# Side-chain replacements at the interface between a nanobody and DnaJ

The target was the bacterial chaperone protein DnaJ, possibly a single domain of it, with the sequence: MFKNGTSKTTQIGYVNRNNQKNHGTRGIVGNDHNQVSYKLECMMADCGEVYGSNGTDVFQRKCPTCQGGKPGIGF

The starting binder was a 117-residue nanobody (VHH) with the sequence: QLQLVESGGGLVQAGGSLRLSCTASGSISLMGWFRQGPGKEREFVAVIAWSDGGTYYVDSVKGRFTISRDNAKNTLYLQMNSLKSEDTAVYYCAAIRRVDGIRYKYWGKGTRVTVSS

This is the structural model for those sequences.
């Protein structure tokens, strides 16, 4: 079950400035010093990439496929 | 198979403009521009979603470059204004077809843009 984080940007349904939607976390540890990973979906038409992101990155996270973002992590 | 043919590159002075074109031979889901400058890795420049015309730009070109499409001609454009020497690169057109997944499988041969100071 995916759950909310504790901040505005880690709530399920949050859409960041680059049109990446946060679907929450399963508590899987990300790749940055015990941060949890969040499931993101690129909301750009014709894309729909689904990937993991550390919580601190969500606000400005860019899609790996259509926005030149870094590779996603596990989620 | 999808083929992509770029054109429009050339030599231009800083502050000048160029317009790149890329014609696709088949159906497209996403198209975009990438570039590779001297001694650098290939980098994302801009993308357009074919279904609704939504766009995204790398920060370094926002306000200066405009990506657009002509559905009738199956052609992608990049209008490049206020060019800087840092924009010197080989520009590549790239495309995704939904039936092939969500990776840029199709690439043009590139068109060279040189911006002189």

The site lay mostly in loops and comprised three target segments: Arg17 to Asn19, Met43 to Glu49, and most of Lys62 to Gly68. In the starting complex, binder Trp50 and Ser51 hydrogen-bonded to target Asp46, binder Tyr56 rested against target Asn18, Met44 and Gln67, and binder Arg103 formed a salt bridge with target Glu49.

All structures and effects on binding were predicted computationally, and none was measured. Residues are numbered sequentially along each chain, without an antibody scheme. Every replacement was made in the binder, and each mutant was compared with the baseline, the best design up to that point.

## 1. Leu30Asp/Arg103Trp

Leu30 lay against target Asp46 and Cys47, while Arg103 bonded to target Glu49 and Thr65. The mutant ranked far lower than the baseline and could not be placed reliably. Adding a carboxylate and removing a positive charge probably suited this acidic patch poorly, although the two effects were not separated.

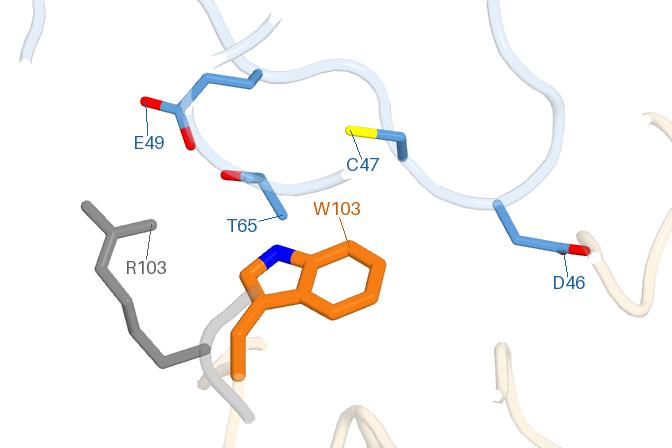
Arg103Trp overlaid on the baseline pose near target Glu49 and Thr65, with the old side chain in gray, the new in orange and target residues in blue. Each close-up shows one of several predicted models, with close polar atoms joined by dashes; a bond that most other predictions lack is treated as absent in the text.

## 2. Arg98Lys/Tyr104Pro

Arg98 grazed target Asp46, and Tyr104 made marginal contact with target Thr65 and Cys66. Together the replacements were expected to reduce affinity. No dependable complex emerged; proline may have distorted the binder loop, but its effect was not isolated.

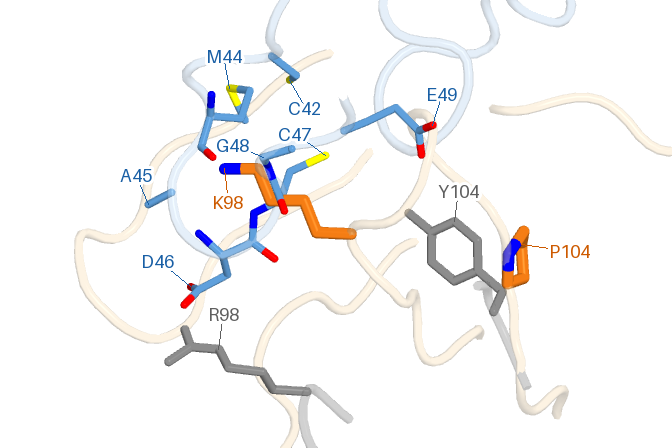
Arg98Lys/Tyr104Pro overlaid on the baseline pose, with target Met44 to Glu49.

## 3. Arg98Asn

Arg98, at the fringe of target Asp46, was next replaced alone. A large loss of affinity was predicted. The binding geometry was uncertain, but a short, neutral amide plausibly sacrificed attraction to the nearby target carboxylates.

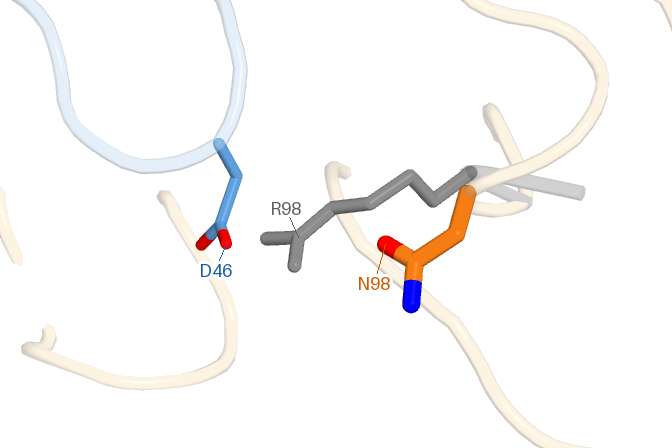
Arg98Asn superposed on the baseline pose beside target Asp46.

## 4. Trp50Arg/Asp52Tyr

Trp50 bonded to target Asp46 through its backbone, and Asp52 only brushed target Ala45. This mutant ranked lower, with no well-defined placement. A backbone bond requires no particular side chain, so the contacts did not readily explain the loss.

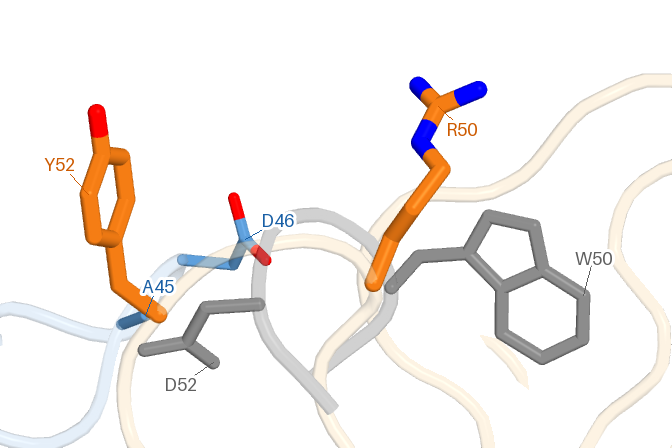
Trp50Arg/Asp52Tyr overlaid on the baseline pose near target Ala45 and Asp46.

## 5. Gly54Ile/Val99Thr

Gly54 sat just within reach of target Met44, whereas Val99 had no consistent partner. The pair was expected to reduce affinity sharply. No reliable complex was obtained, perhaps because isoleucine strained a turn that had accommodated glycine, though Val99Thr may have contributed.

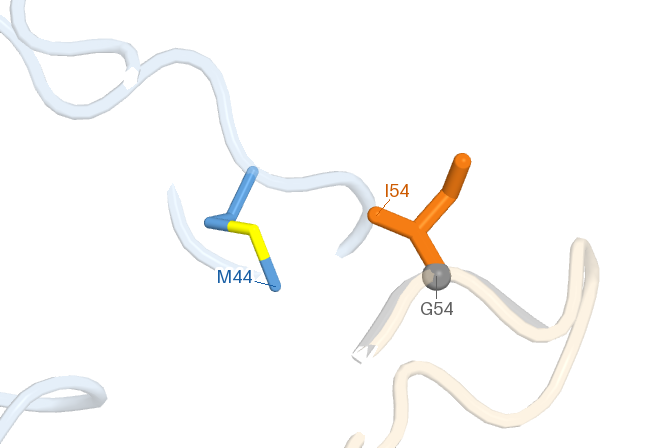
Gly54Ile superposed on the baseline pose beside target Met44.

## 6. Ile96Asp

Ile96 lightly touched target Thr65. With aspartate there, the design ranked far lower and its orientation was unresolved. The likely cost was a charge at a position better suited to a nonpolar group.

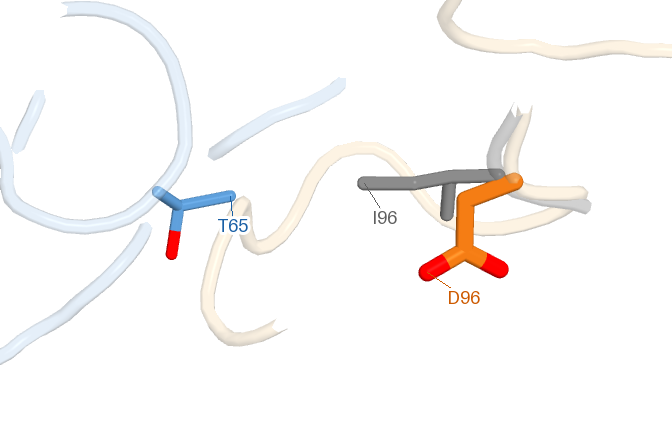
Ile96Asp overlaid on the baseline pose next to target Thr65.

## 7. Ser51Tyr

Ser51 held target Asp46 through both its backbone and its hydroxyl. Predicted affinity fell steeply with tyrosine. The model could not settle on a complex, presumably because the bulky ring could not reproduce serine's close grip on the carboxylate.

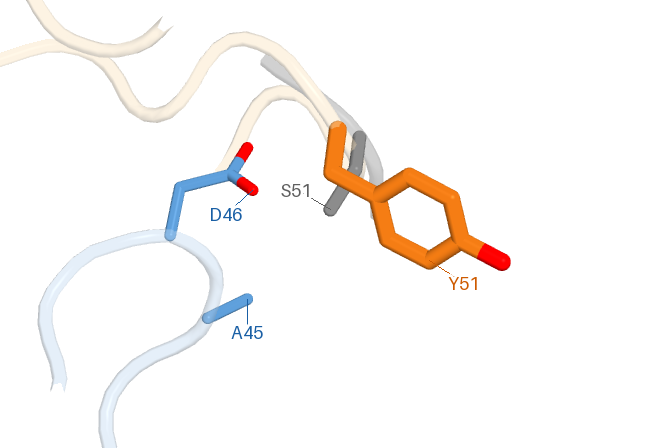
Ser51Tyr with target Ala45 and Asp46.

## 8. Tyr56Leu/Asp100Glu

Tyr56 hydrogen-bonded to target Asn18 and also lay against Met44 and Gln67; Asp100 had no stable contact. The mutant ranked higher and became the baseline.

Leu56 kept contact with target Asn18 and Gln67 without the hydrogen bond, and Glu100 remained unengaged. Binder Phe34 now met target Gln67 and Gly68, and binder Ile96 settled against target Thr65, while binder Phe44 and Ile102 lost target Gly68 and Glu49, respectively. The smaller leucine may have allowed better seating, but neither replacement was tested alone.

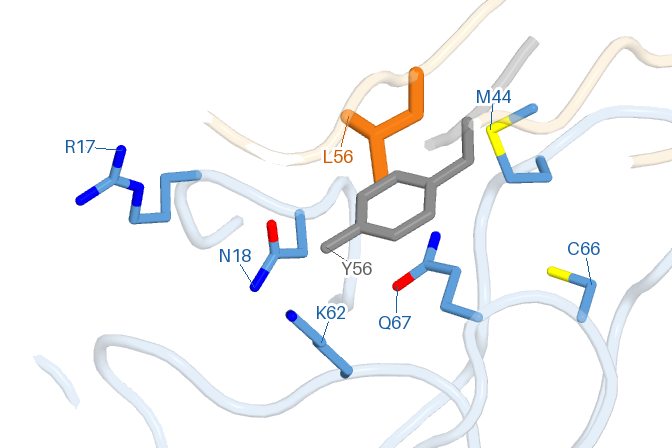
Tyr56Leu among target Asn18, Met44 and Gln67.

## 9. Gly54Val

Gly54 still made only glancing contact with target Met44. Valine was expected to reduce affinity greatly and gave no trustworthy placement. Together with mutant 5, this suggested that the position tolerated β-branched side chains poorly, since they crowd the backbone.

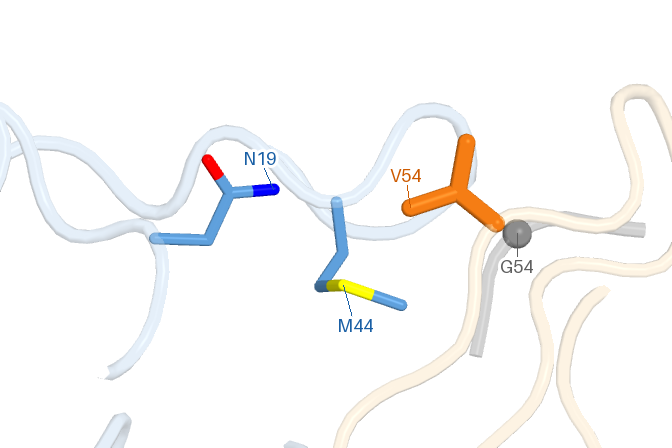
Gly54Val near target Asn19 and Met44.

## 10. Ser29Asn/Ala49Asn/Leu56Tyr

Ser29 skimmed target Asp46, Ala49 abutted target Ala45, and Leu56 contacted target Asn18 and Gln67. The combination ranked far below the baseline, and its contacts could not be assigned. Crowding at position 49 and the return of tyrosine were both possible causes.

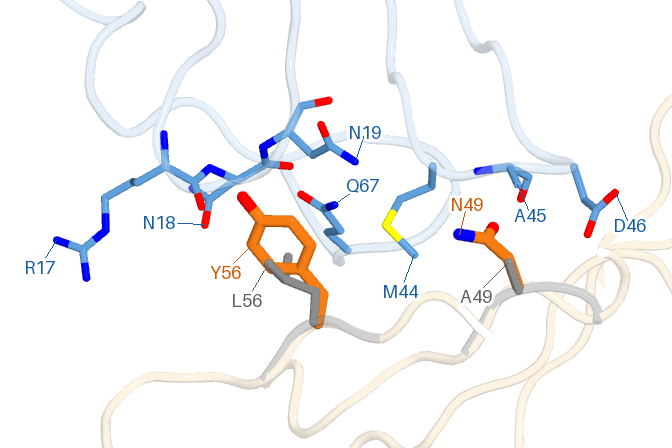
Leu56Tyr and Ala49Asn overlaid on the baseline pose, with target Asn18, Met44, Ala45 and Gln67.

## 11. Ile96Gln

Ile96 by now rested against target Thr65. Glutamine brought a large predicted reduction in affinity, with no convincing complex. As both a neutral amide and an acid had fared badly, the loss of hydrophobic packing seemed a better explanation than charge alone.

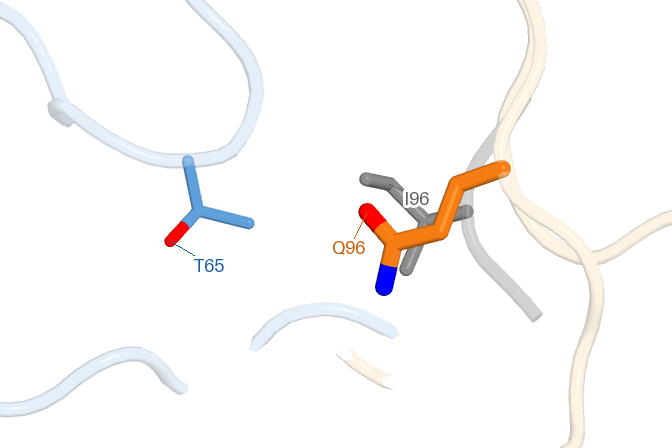
Ile96Gln beside target Thr65.

## 12. Ala49Ser

Binder Ala49 sat directly against target Ala45. Serine was expected to enhance affinity and was carried forward. It preserved the packing and added a hydrogen bond to the backbone of Ala45. This single replacement probably helped because a hydroxyl could reach the target's main chain while adding little bulk.

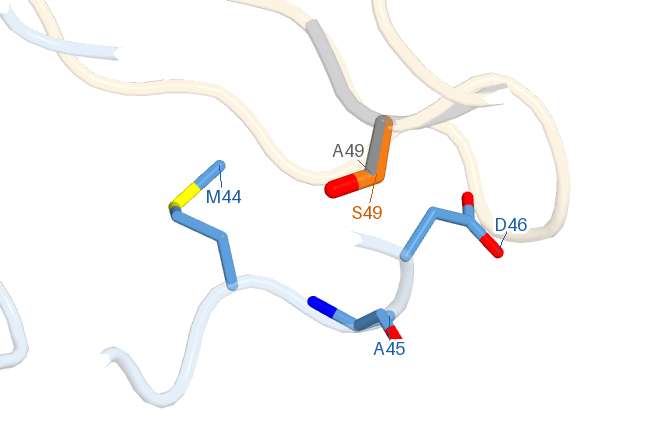
Ala49Ser facing target Met44, Ala45 and Asp46.

## 13. Trp50Tyr/Gly54Met/Leu56Tyr

The Trp50 backbone bonded to target Asp46, Gly54 grazed target Met44, and Leu56 lay against target Asn18 and Gln67. Replacing all three gave a much lower rank and an indeterminate complex. Tyrosine at position 56 again accompanied a loss, but could not be singled out as its cause.

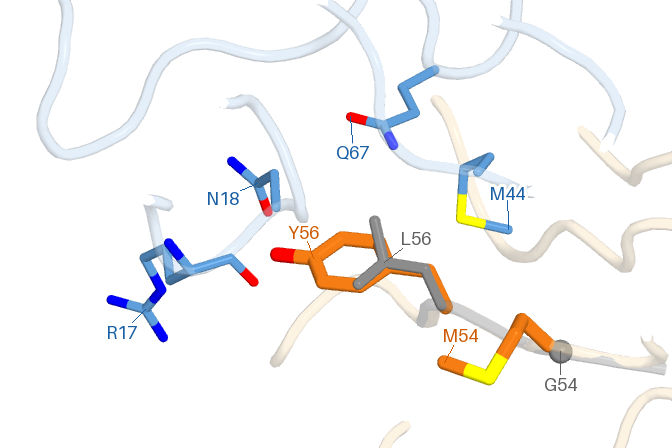
Leu56Tyr and Gly54Met superposed on the baseline pose near target Asn18, Met44 and Gln67.

## 14. Asp52Asn/Gly54Met/Arg98Lys

All three residues touched the target only faintly: Asp52 at Ala45 and Asp46, Gly54 at Met44, and Arg98 at Asp46 and Cys47. The mutant ranked higher, and all three replacements entered the baseline.

Met54 packed against target Met44, as binder Leu56 now did, and Lys98 hydrogen-bonded to the backbone of target Cys47. Asn52 stayed peripheral but removed a negative charge near target Asp46. Any of these changes could have helped. Met54 and Lys98 had each appeared in a lower-ranking mutant, showing how a combination can obscure an acceptable replacement.

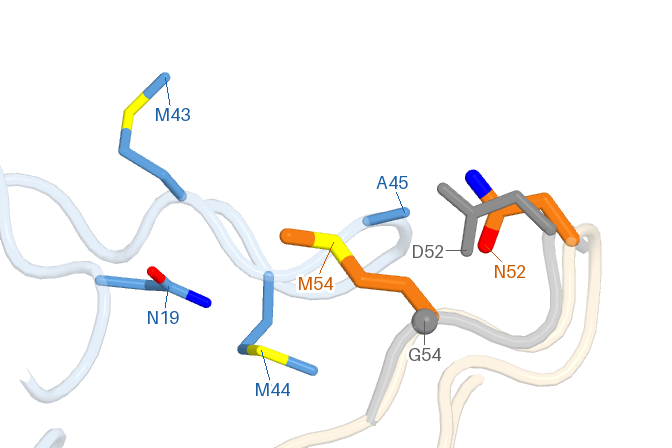
Gly54Met and Asp52Asn with target Met43, Met44 and Ala45.

## 15. Ser29Asn/Met54Ile/Leu56Tyr

Ser29 bordered target Asp46, while Met54 and Leu56 shared target Met44, the leucine also reaching Asn18 and Gln67. This set was expected to reduce affinity substantially.

The binder shifted. Asn29 met target Asp46, but Ile54 had no persistent contact and Tyr56 retained only Gln67. Binder Phe34 lost target Gln67 and Gly68, and binder Leu30 lost target Cys66. Binder Phe44 and Val47 gained contacts around Cys66, apparently too little to offset the packing lost at Met44 and elsewhere.

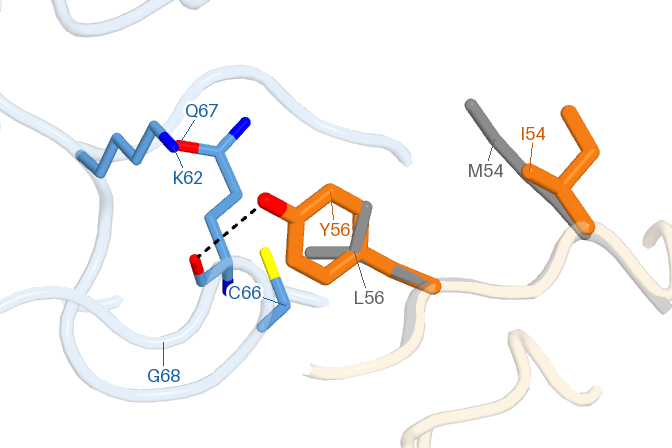
Leu56Tyr and Met54Ile, with the baseline binder overlaid on the mutant's pose, and target Lys62 and Cys66 to Gly68.

## 16. Met54Phe/Leu56Gly

Met54 and Leu56 together covered target Met44. The double mutant ranked far lower and could not be positioned with confidence. Glycine removed a side chain spanning all three target segments, and a rigid phenyl ring may have fitted less readily than methionine.

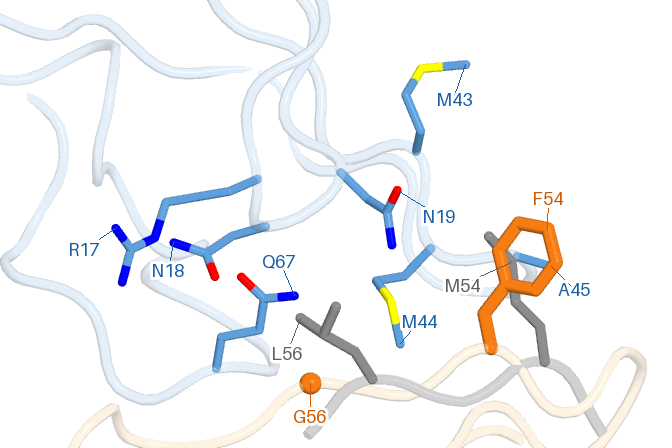
Met54Phe/Leu56Gly among target Asn18, Met44 and Gln67.

## 17. Leu30Tyr

Leu30 nestled against target Asp46, Cys47 and Cys66. A severe drop in affinity was predicted for tyrosine. No clear arrangement emerged, and the ring was probably too large for the space beside the cysteines.

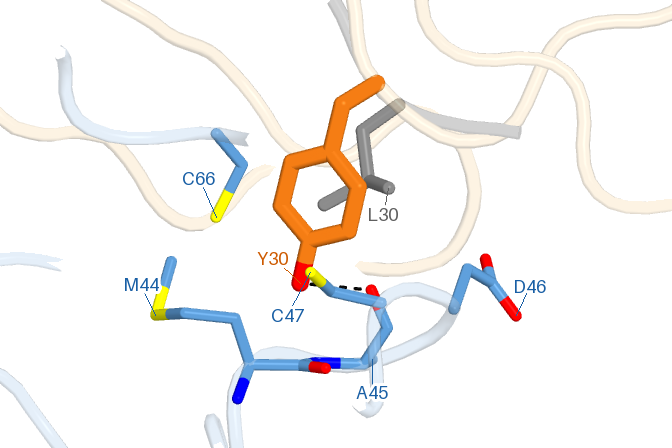
Leu30Tyr with target Asp46, Cys47 and Cys66.

## 18. Arg103Thr

Arg103 hydrogen-bonded to the backbone of target Cys47 and Gly48 and lay along Glu49 and Thr65. The rank was essentially unchanged, and the baseline kept arginine. Thr103 scarcely reached Glu49 and Thr65, but binder Lys98 gained packing against target Cys47 and a salt bridge with Glu49, which may have compensated.

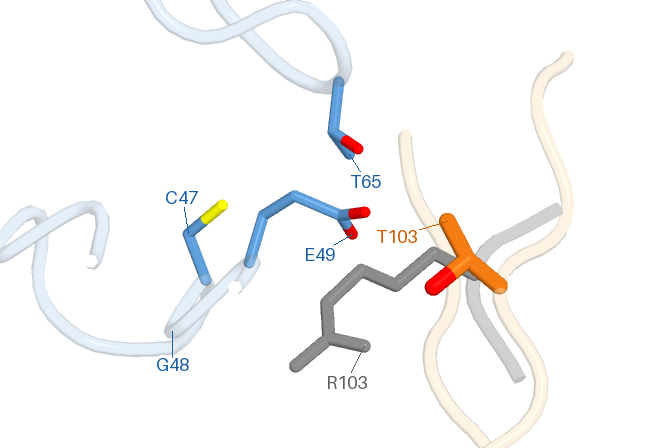
Arg103Thr near target Cys47, Gly48, Glu49 and Thr65.

## 19. Leu56Arg/Arg103Tyr/Lys105Ala

Leu56 contacted target Asn18, Met44 and Gln67; Arg103 engaged target Cys47 to Glu49 and, like binder Lys105, target Thr65. The mutant ranked far lower, with no secure placement. A charge beside Met44, a ring at position 103 or lost packing against Thr65 could each have been responsible.

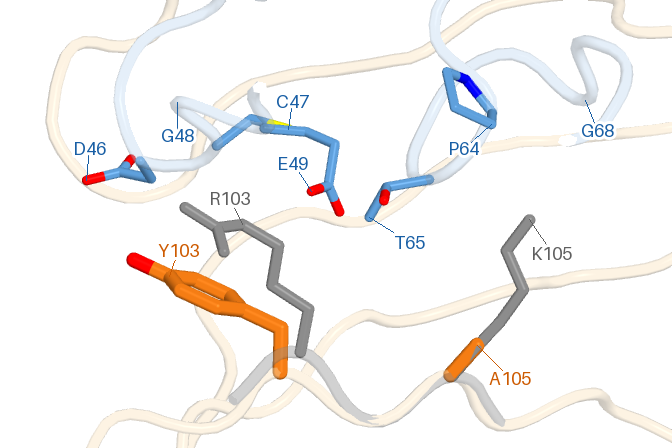
Arg103Tyr and Lys105Ala overlaid on the baseline pose near target Cys47, Glu49 and Thr65.

## The final design and the preferences of the site

Mutant 14 was the best design and ranked far higher than the starting nanobody. It carried Ala49Ser/Asp52Asn/Gly54Met/Tyr56Leu/Arg98Lys/Asp100Glu, and its interface was predicted with confidence.

Its sequence was: QLQLVESGGGLVQAGGSLRLSCTASGSISLMGWFRQGPGKEREFVAVISWSNGMTLYVDSVKGRFTISRDNAKNTLYLQMNSLKSEDTAVYYCAAIRKVEGIRYKYWGKGTRVTVSS

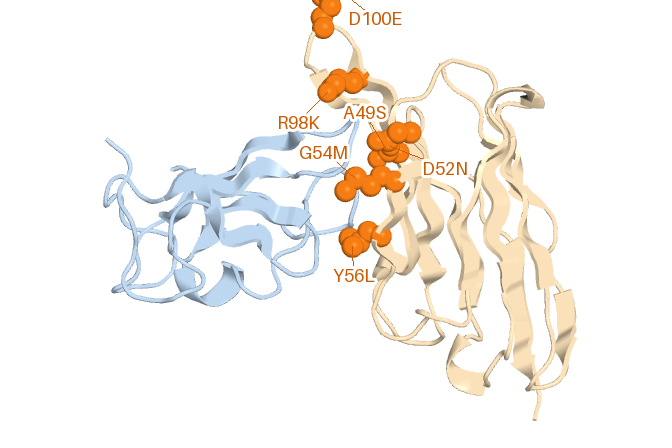
The final complex, with the target in pale blue, the binder in pale orange and side chains that differ from the start as orange spheres.

Around target Ala45 and Asp46, the predictions favored small hydrogen-bonding side chains, namely serine at binder positions 49 and 51, supported by the Trp50 backbone. Flexible or moderately sized nonpolar residues suited the neighboring surfaces: binder Met54 and Leu56 at target Met44, Leu30 at target Cys47 and Cys66, and Ile96 at target Thr65. The preferences for Met54 and Leu56 rested on combined replacements.

Long, positively charged side chains were favored near target Cys47 to Glu49, although binder Arg103 could give way to threonine with Lys98 present. The interface also included binder Phe34 and Phe44 at target Gln67, Val47 at target Met44, Lys105 at target Thr65, and a salt bridge from binder Asp59 to target Arg17.

The predictions disfavored tyrosine at binder positions 30 and 51, β-branching at 54, polar residues at 96 and asparagine at 98. Every mutant that replaced Leu56 also ranked far lower, though each carried other changes as well.